# Reshaping a minibinder's strands against a secreted protein

The starting design was a 65-residue minibinder that laid its first strand alongside a strand of its target, a secreted protein.

Target sequence: MVRPILFSTLLAASMLQMSASASVDYNIAKGLAPLAKDQSIKKLQSFKGDFRILGSKIYTSDEQAKFSPIDYAVSWGLFAEPEIARHISVNQYDRFLNWKIDRLPVPAEQAMQMVSNMHIIPANPQIAKQIKHVKRGDLVRLKGELVEIKDRNLVWTSSLTPTDTGDGACELFRVSSIEWIERVKG

Starting binder: MSAEVAFEAKVSDDERLYFVRFKNGDDVRQYLYTARRQPDGRWVFTPDPGSPAPDDIDLENLKWR

All structures and binding outcomes here came from computation, and none was checked by experiment.

Binder Ala6, Glu8 and Lys10 formed backbone hydrogen bonds with target Trp99 and Ile101. Beside this pairing, binder Phe7, Ala9, Leu17 and Phe19 covered a hydrophobic patch made of target Trp99, Leu104, Ala108 and Met112. Binder Glu4 and Lys23 hydrogen-bonded to target Tyr93, while binder Arg21 lay against target Phe96 and bonded to Leu97 and Asn98. The binder's last residues, Trp64 and Arg65, also reached the target.

Each mutant was made from, and compared with, the best design up to that point, called the template.

## Q30R and W64I

Together, Q30R and W64I were expected to reduce affinity. Binder Gln30, on the third strand, had only grazed target Thr165 and Gly166, whereas Trp64 in the binder's tail had rested on target Asn98, Trp99 and Lys100. The mutant could not be placed reliably on the target, leaving its contacts unknown and the blame unassigned.

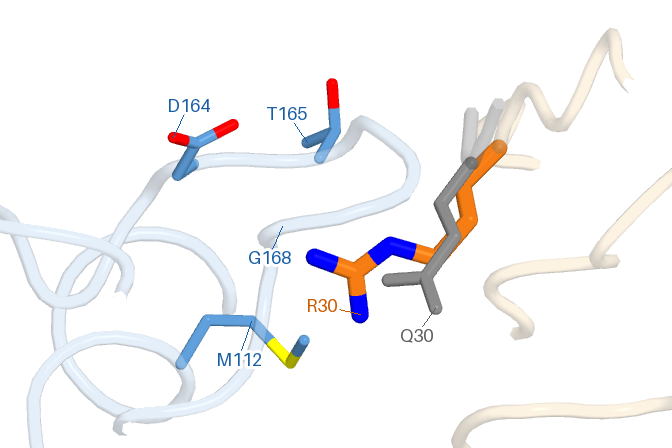
Q30R near target Met112, Asp164, Thr165 and Gly168, with the old side chain in gray, the new one in orange and target residues in blue. Only one of the repeated predictions is pictured each time, with dashes for its possible hydrogen bonds; the text goes by what most predictions agree on, which may be fewer bonds.

## A6Y and Q30R

Pairing A6Y with Q30R also lowered the expected affinity. Binder Ala6 had bonded to target Trp99 backbone to backbone, and no dependable binding arrangement emerged for the mutant. The long, charged arginine was a suspect because both mutants shared it, although a bulky tyrosine could also have disturbed the strand pairing.

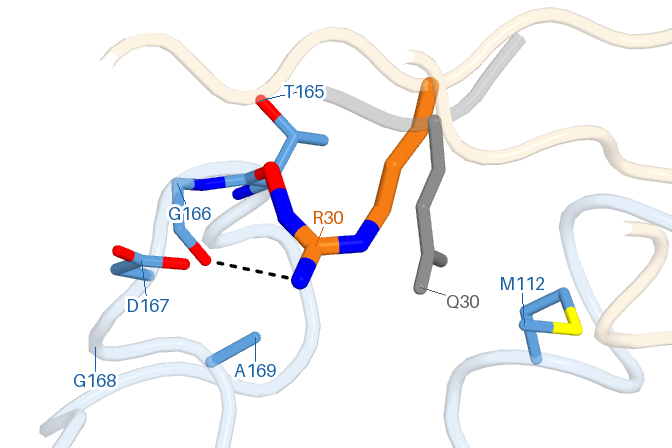
Q30R beside target Met112 and the stretch from Thr165 to Ala169.

## W64N

On its own, W64N was expected to leave affinity about the same. The small, polar asparagine kept no lasting contact with the target, and binder Arg65 lost its hold on target Asn91 and Tyr93. The tail therefore seemed to contribute less than the tryptophan's broad ring suggested. The starting design remained the template.

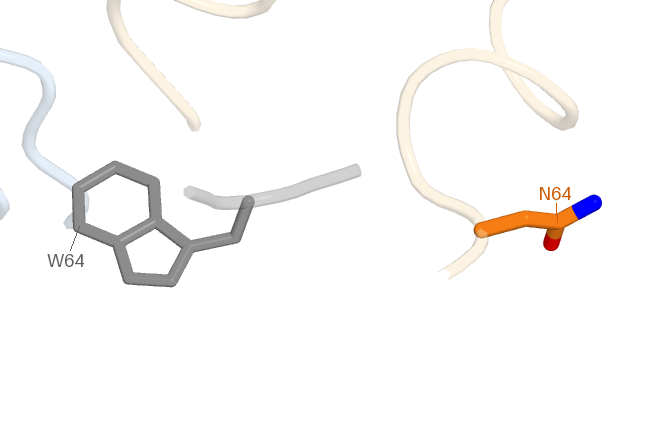
W64N, with the old binder overlaid on the new pose and no target residue near enough to be drawn.

## F19I

F19I was expected to enhance affinity, and it became part of the template. On the binder's second strand, isoleucine packed against target Met112, as phenylalanine had. The new contacts appeared elsewhere: binder Gln30 bonded to the backbone of target Asp164 and touched Gly168, and the backbone of binder Arg65 bonded to target Asn98. A smaller side chain may have let the binder settle closer while still covering the methionine.

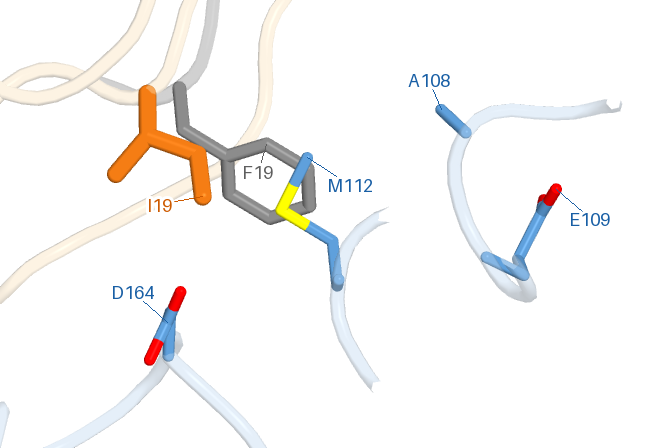
F19I among target Ala108, Glu109, Met112 and Asp164.

## Q30T

Little change in affinity was expected from Q30T. Binder Gln30 had bonded to the backbones of target Asp164 and Gly166 and leaned on Gly168, while the shorter threonine simply rested against Gly166. Those hydrogen bonds apparently offered little net benefit, as often happens when water can supply equally good partners. The template kept its glutamine.

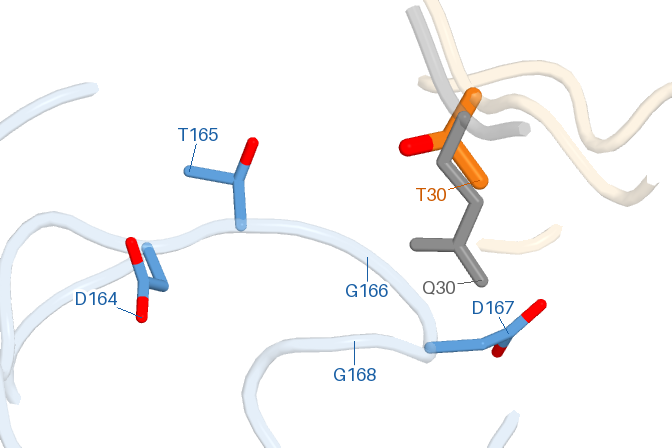
Q30T alongside target residues Asp164 through Gly168.

## E4N and A9V

The combination of E4N and A9V was expected to reduce affinity sharply. Binder Glu4 had hydrogen-bonded to target Tyr93, and binder Ala9 had touched target Leu104. The mutant gave no trustworthy complex. Asparagine may have been too short to reach the tyrosine, or the branched valine may have crowded the paired strands.

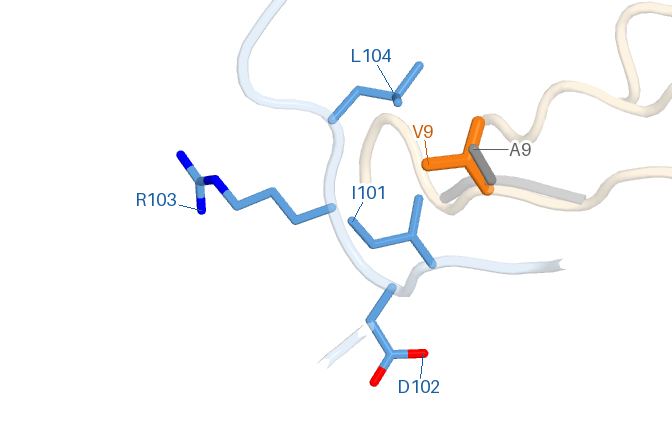
A9V next to target Ile101, Asp102, Arg103 and Leu104.

## E8Q and A9G

With E8Q and A9G, the expected affinity rose, and both mutations were carried forward. Binder Gln8 kept the backbone bonds to target Trp99 and Ile101, while binder Gly9 only brushed target Ile101 and Leu104. Other binder residues gained contacts: Phe7 reached target Ile101, Leu17 reached target Leu104, and Lys10 added a backbone bond to that same leucine. Binder Gln30 lost its bond to target Asp164.

Glycine usually destabilizes a strand, but removing a methyl group here may have allowed a closer fit. Neither mutation was made alone, so the credit remained shared.

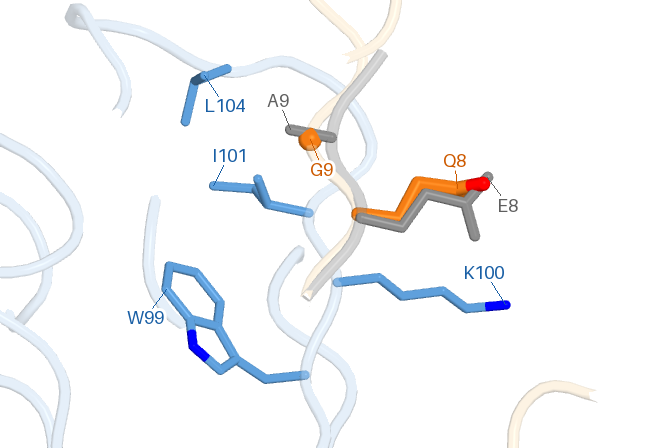
E8Q and A9G opposite target Trp99, Lys100, Ile101 and Leu104.

## Q8E and W64F

A mutant carrying Q8E and W64F was expected to reduce affinity and was set aside. Binder Glu8 preserved the strand pairing and also touched target Lys100. Binder Phe64 covered much the same surface as the tryptophan, giving up target Asn91 and picking up Ser89. These similar contacts did not explain the decline.

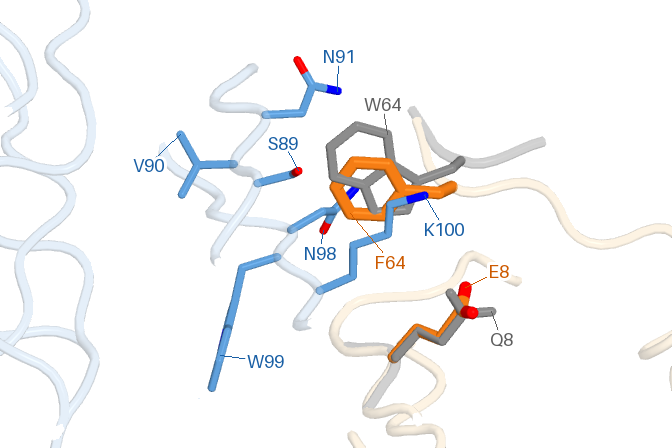
W64F and Q8E with target Ser89, Val90, Asn91, Asn98, Trp99 and Lys100.

## V11D and V28H

Predicted affinity fell with V11D and V28H. Binder Val11 had skimmed target Arg103 and Leu104, and aspartate skimmed only the arginine. Binder His28 lay on target Phe96, as valine had, while binder Phe7 lost contact with target Met112. Valine suits strands well and aspartate poorly, so part of the cost may have fallen on the binder's own structure.

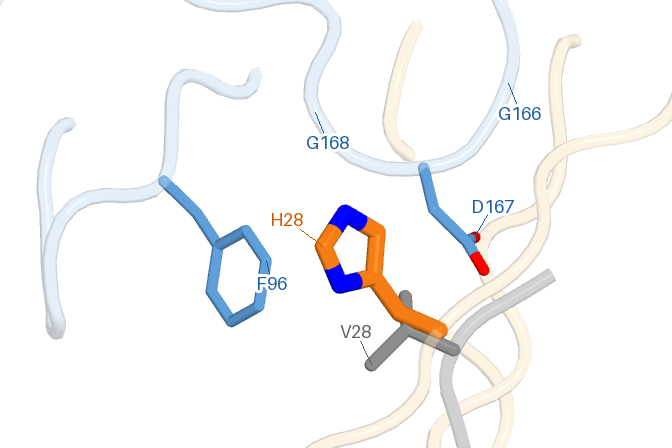
V28H near target Phe96, Gly166, Asp167 and Gly168.

## E4V and V28N

A large reduction in affinity was expected from E4V with V28N. Binder Val4 could not replace the glutamate's hydrogen bond to target Tyr93. Binder Lys23 lost its bond to that tyrosine too, and binder Arg65 lost its bond to target Asn91.

Binder Asn28 stayed against target Phe96 and added hydrogen bonds to Gly166 and Asp167, yet these did not rescue the mutant. The loss of Tyr93's polar partners on the binder was a plausible cause, though it was not isolated.

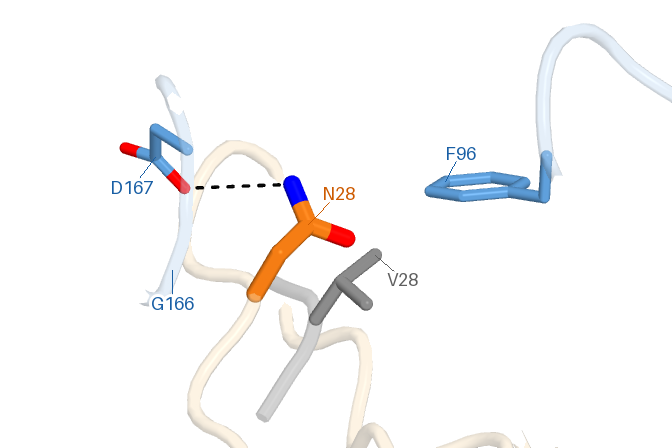
V28N with target Phe96, Gly166 and Asp167.

## E4F and F7I

E4F and F7I were expected to reduce affinity greatly. In the template, binder Glu4 bonded to target Tyr93, and binder Phe7 nestled among target Trp99, Ile101, Leu104 and Met112. The mutant's position on the target was uncertain. One mutation removed a hydrogen-bond acceptor and the other a broad aromatic ring, and either loss could have mattered.

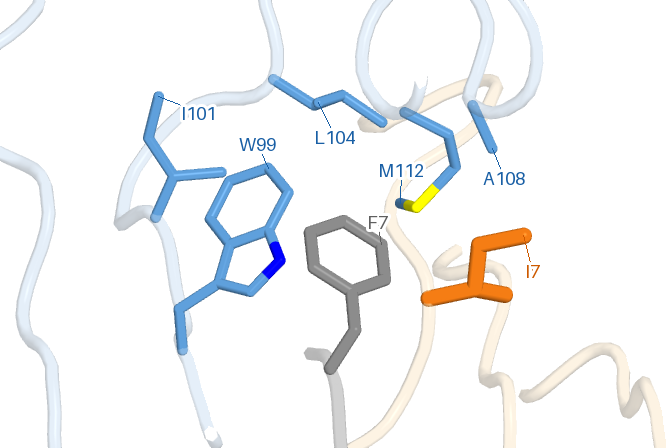
F7I overlaid on the template's pose, among target Trp99, Ile101, Leu104, Ala108 and Met112.

## F7S and L17V

Expected affinity dropped steeply when F7S was combined with L17V, and no convincing complex was modelled. Binder Leu17 had touched target Leu104 and Ala108, next to the surface covered by binder Phe7. Both side chains shrank, but valine at least remained hydrophobic, whereas a small, polar serine probably left much of the patch bare.

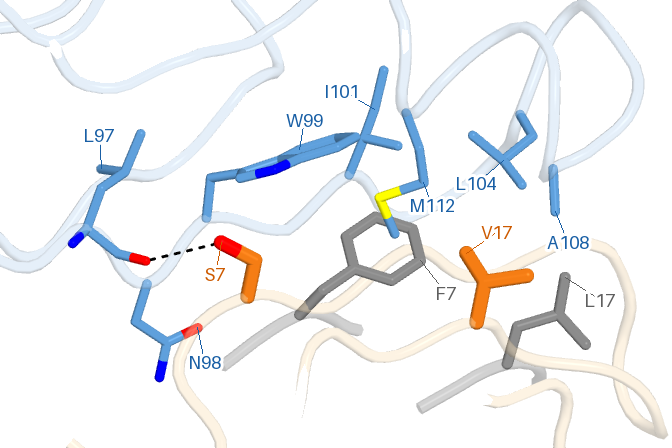
F7S and L17V with target residues including Trp99, Ile101, Leu104, Ala108 and Met112.

## L17V and I19L

L17V together with I19L was expected to enhance affinity, making this mutant the new template. Binder Val17 kept contact with target Ala108 but let go of Leu104. Binder Leu19 stayed on target Met112, where binder Leu32 now joined it. The gain came even though binder Asp48 moved close to the like-charged target Glu109.

The reshaped hydrophobic surface may have fitted the target's helix better. Since Val17 was tolerated here, F7S looked the likelier cause of the previous mutant's decline.

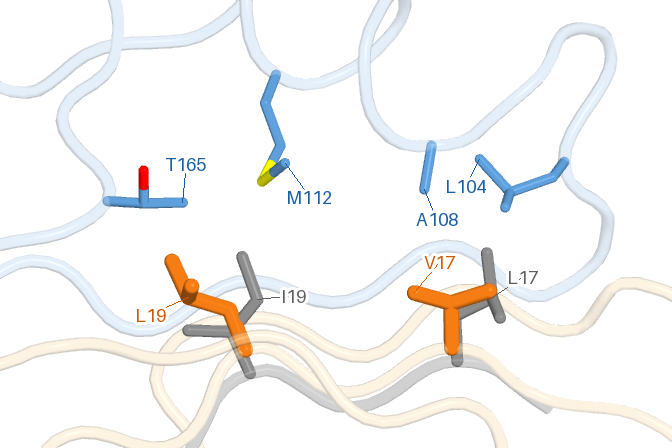
I19L and L17V facing target Leu104, Ala108, Met112 and Thr165.

## Q8E and Q30S

Enhanced affinity was expected for Q8E with Q30S, and the template took on both. Binder position 8 kept its backbone bonds to target Trp99 and Ile101. Binder Gln30 had contacted target Asp164, Gly166 and Gly168 in the preceding template, whereas serine hydrogen-bonded to target Asp167. That aspartate also gained a contact with binder Leu19 and a salt bridge with binder Arg21.

The short serine may have made room for the acidic side chain to meet the arginine, although a contribution from Q8E could not be excluded.

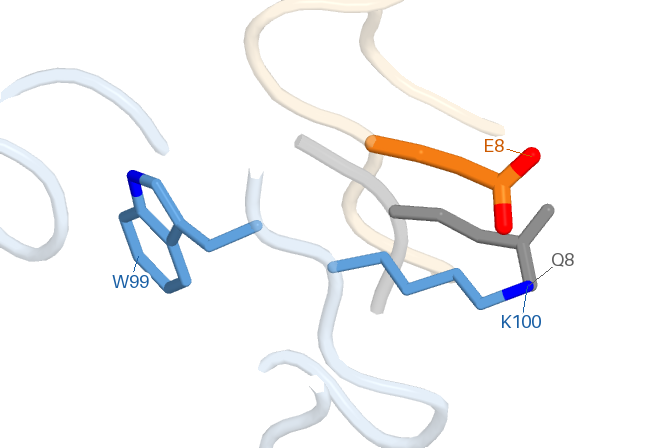
Q8E beside target Trp99 and Lys100.

## R21T and S30V

R21T and S30V were expected to reduce affinity severely, so the template stood. Binder Arg21 had lain on target Phe96, bonded to Asn98 and the backbone of Leu97, and paired its charge with Asp167. Binder Ser30 had bonded to the same aspartate. The mutant had no reliable placement, but threonine lacks arginine's reach and charge, and valine lacks a hydroxyl, so the network was probably lost.

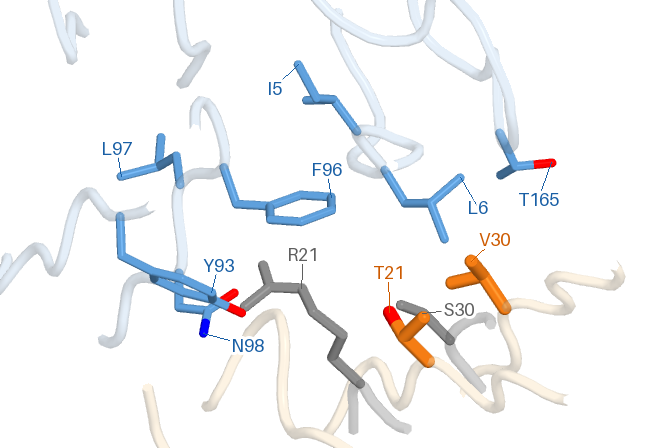
R21T and S30V with target residues including Tyr93, Phe96, Leu97, Asn98 and Thr165.

## The final design: A9G, L17V, F19L and Q30S

The best design overall was the template formed by Q8E and Q30S. It differed from the start by A9G, L17V, F19L and Q30S, with position 8 back at glutamate. Its interface was modelled with confidence, and its predicted affinity was far higher than the starting design's.

Final binder: MSAEVAFEGKVSDDERVYLVRFKNGDDVRSYLYTARRQPDGRWVFTPDPGSPAPDDIDLENLKWR

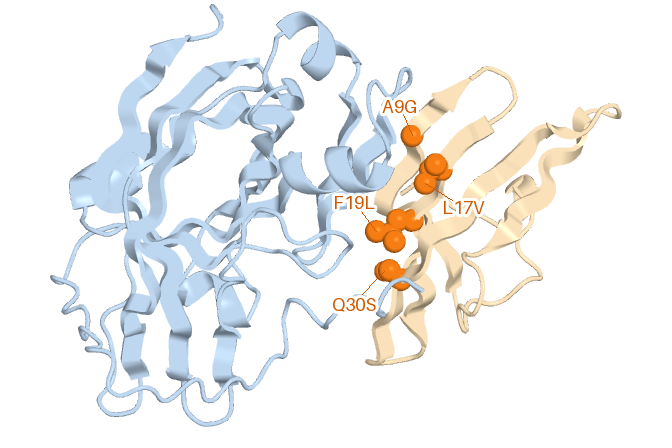
The whole final complex, with the target in pale blue, the binder in pale orange and side chains that differ from the start as orange spheres.

## What this target wants from a binder

The predictions favored a binder strand whose backbone, at positions 6, 8 and 10, paired with target Trp99, Ile101 and Leu104. Either glutamate or glutamine served at position 8, and glycine at position 9 accompanied more extensive pairing.

Over the target's hydrophobic patch, they favored binder Phe7 with aliphatic neighbors: valine or leucine at 17, leucine or isoleucine in place of phenylalanine at 19, and Leu32. The preferred polar arrangement had binder Glu4 and Lys23 bonding to target Tyr93, and binder Arg21 and Ser30 holding target Asp167. Binder Trp64 appeared less important, since asparagine replaced it at no evident cost.

The predictions argued most strongly against giving up binder Glu4, Phe7 or Arg21. They also disfavored mutants with tyrosine at binder position 6, valine at 9, aspartate at 11, histidine or asparagine at 28, or arginine or valine at 30. All of these warnings came from paired mutations, so each was firmer for the pair than for either residue alone.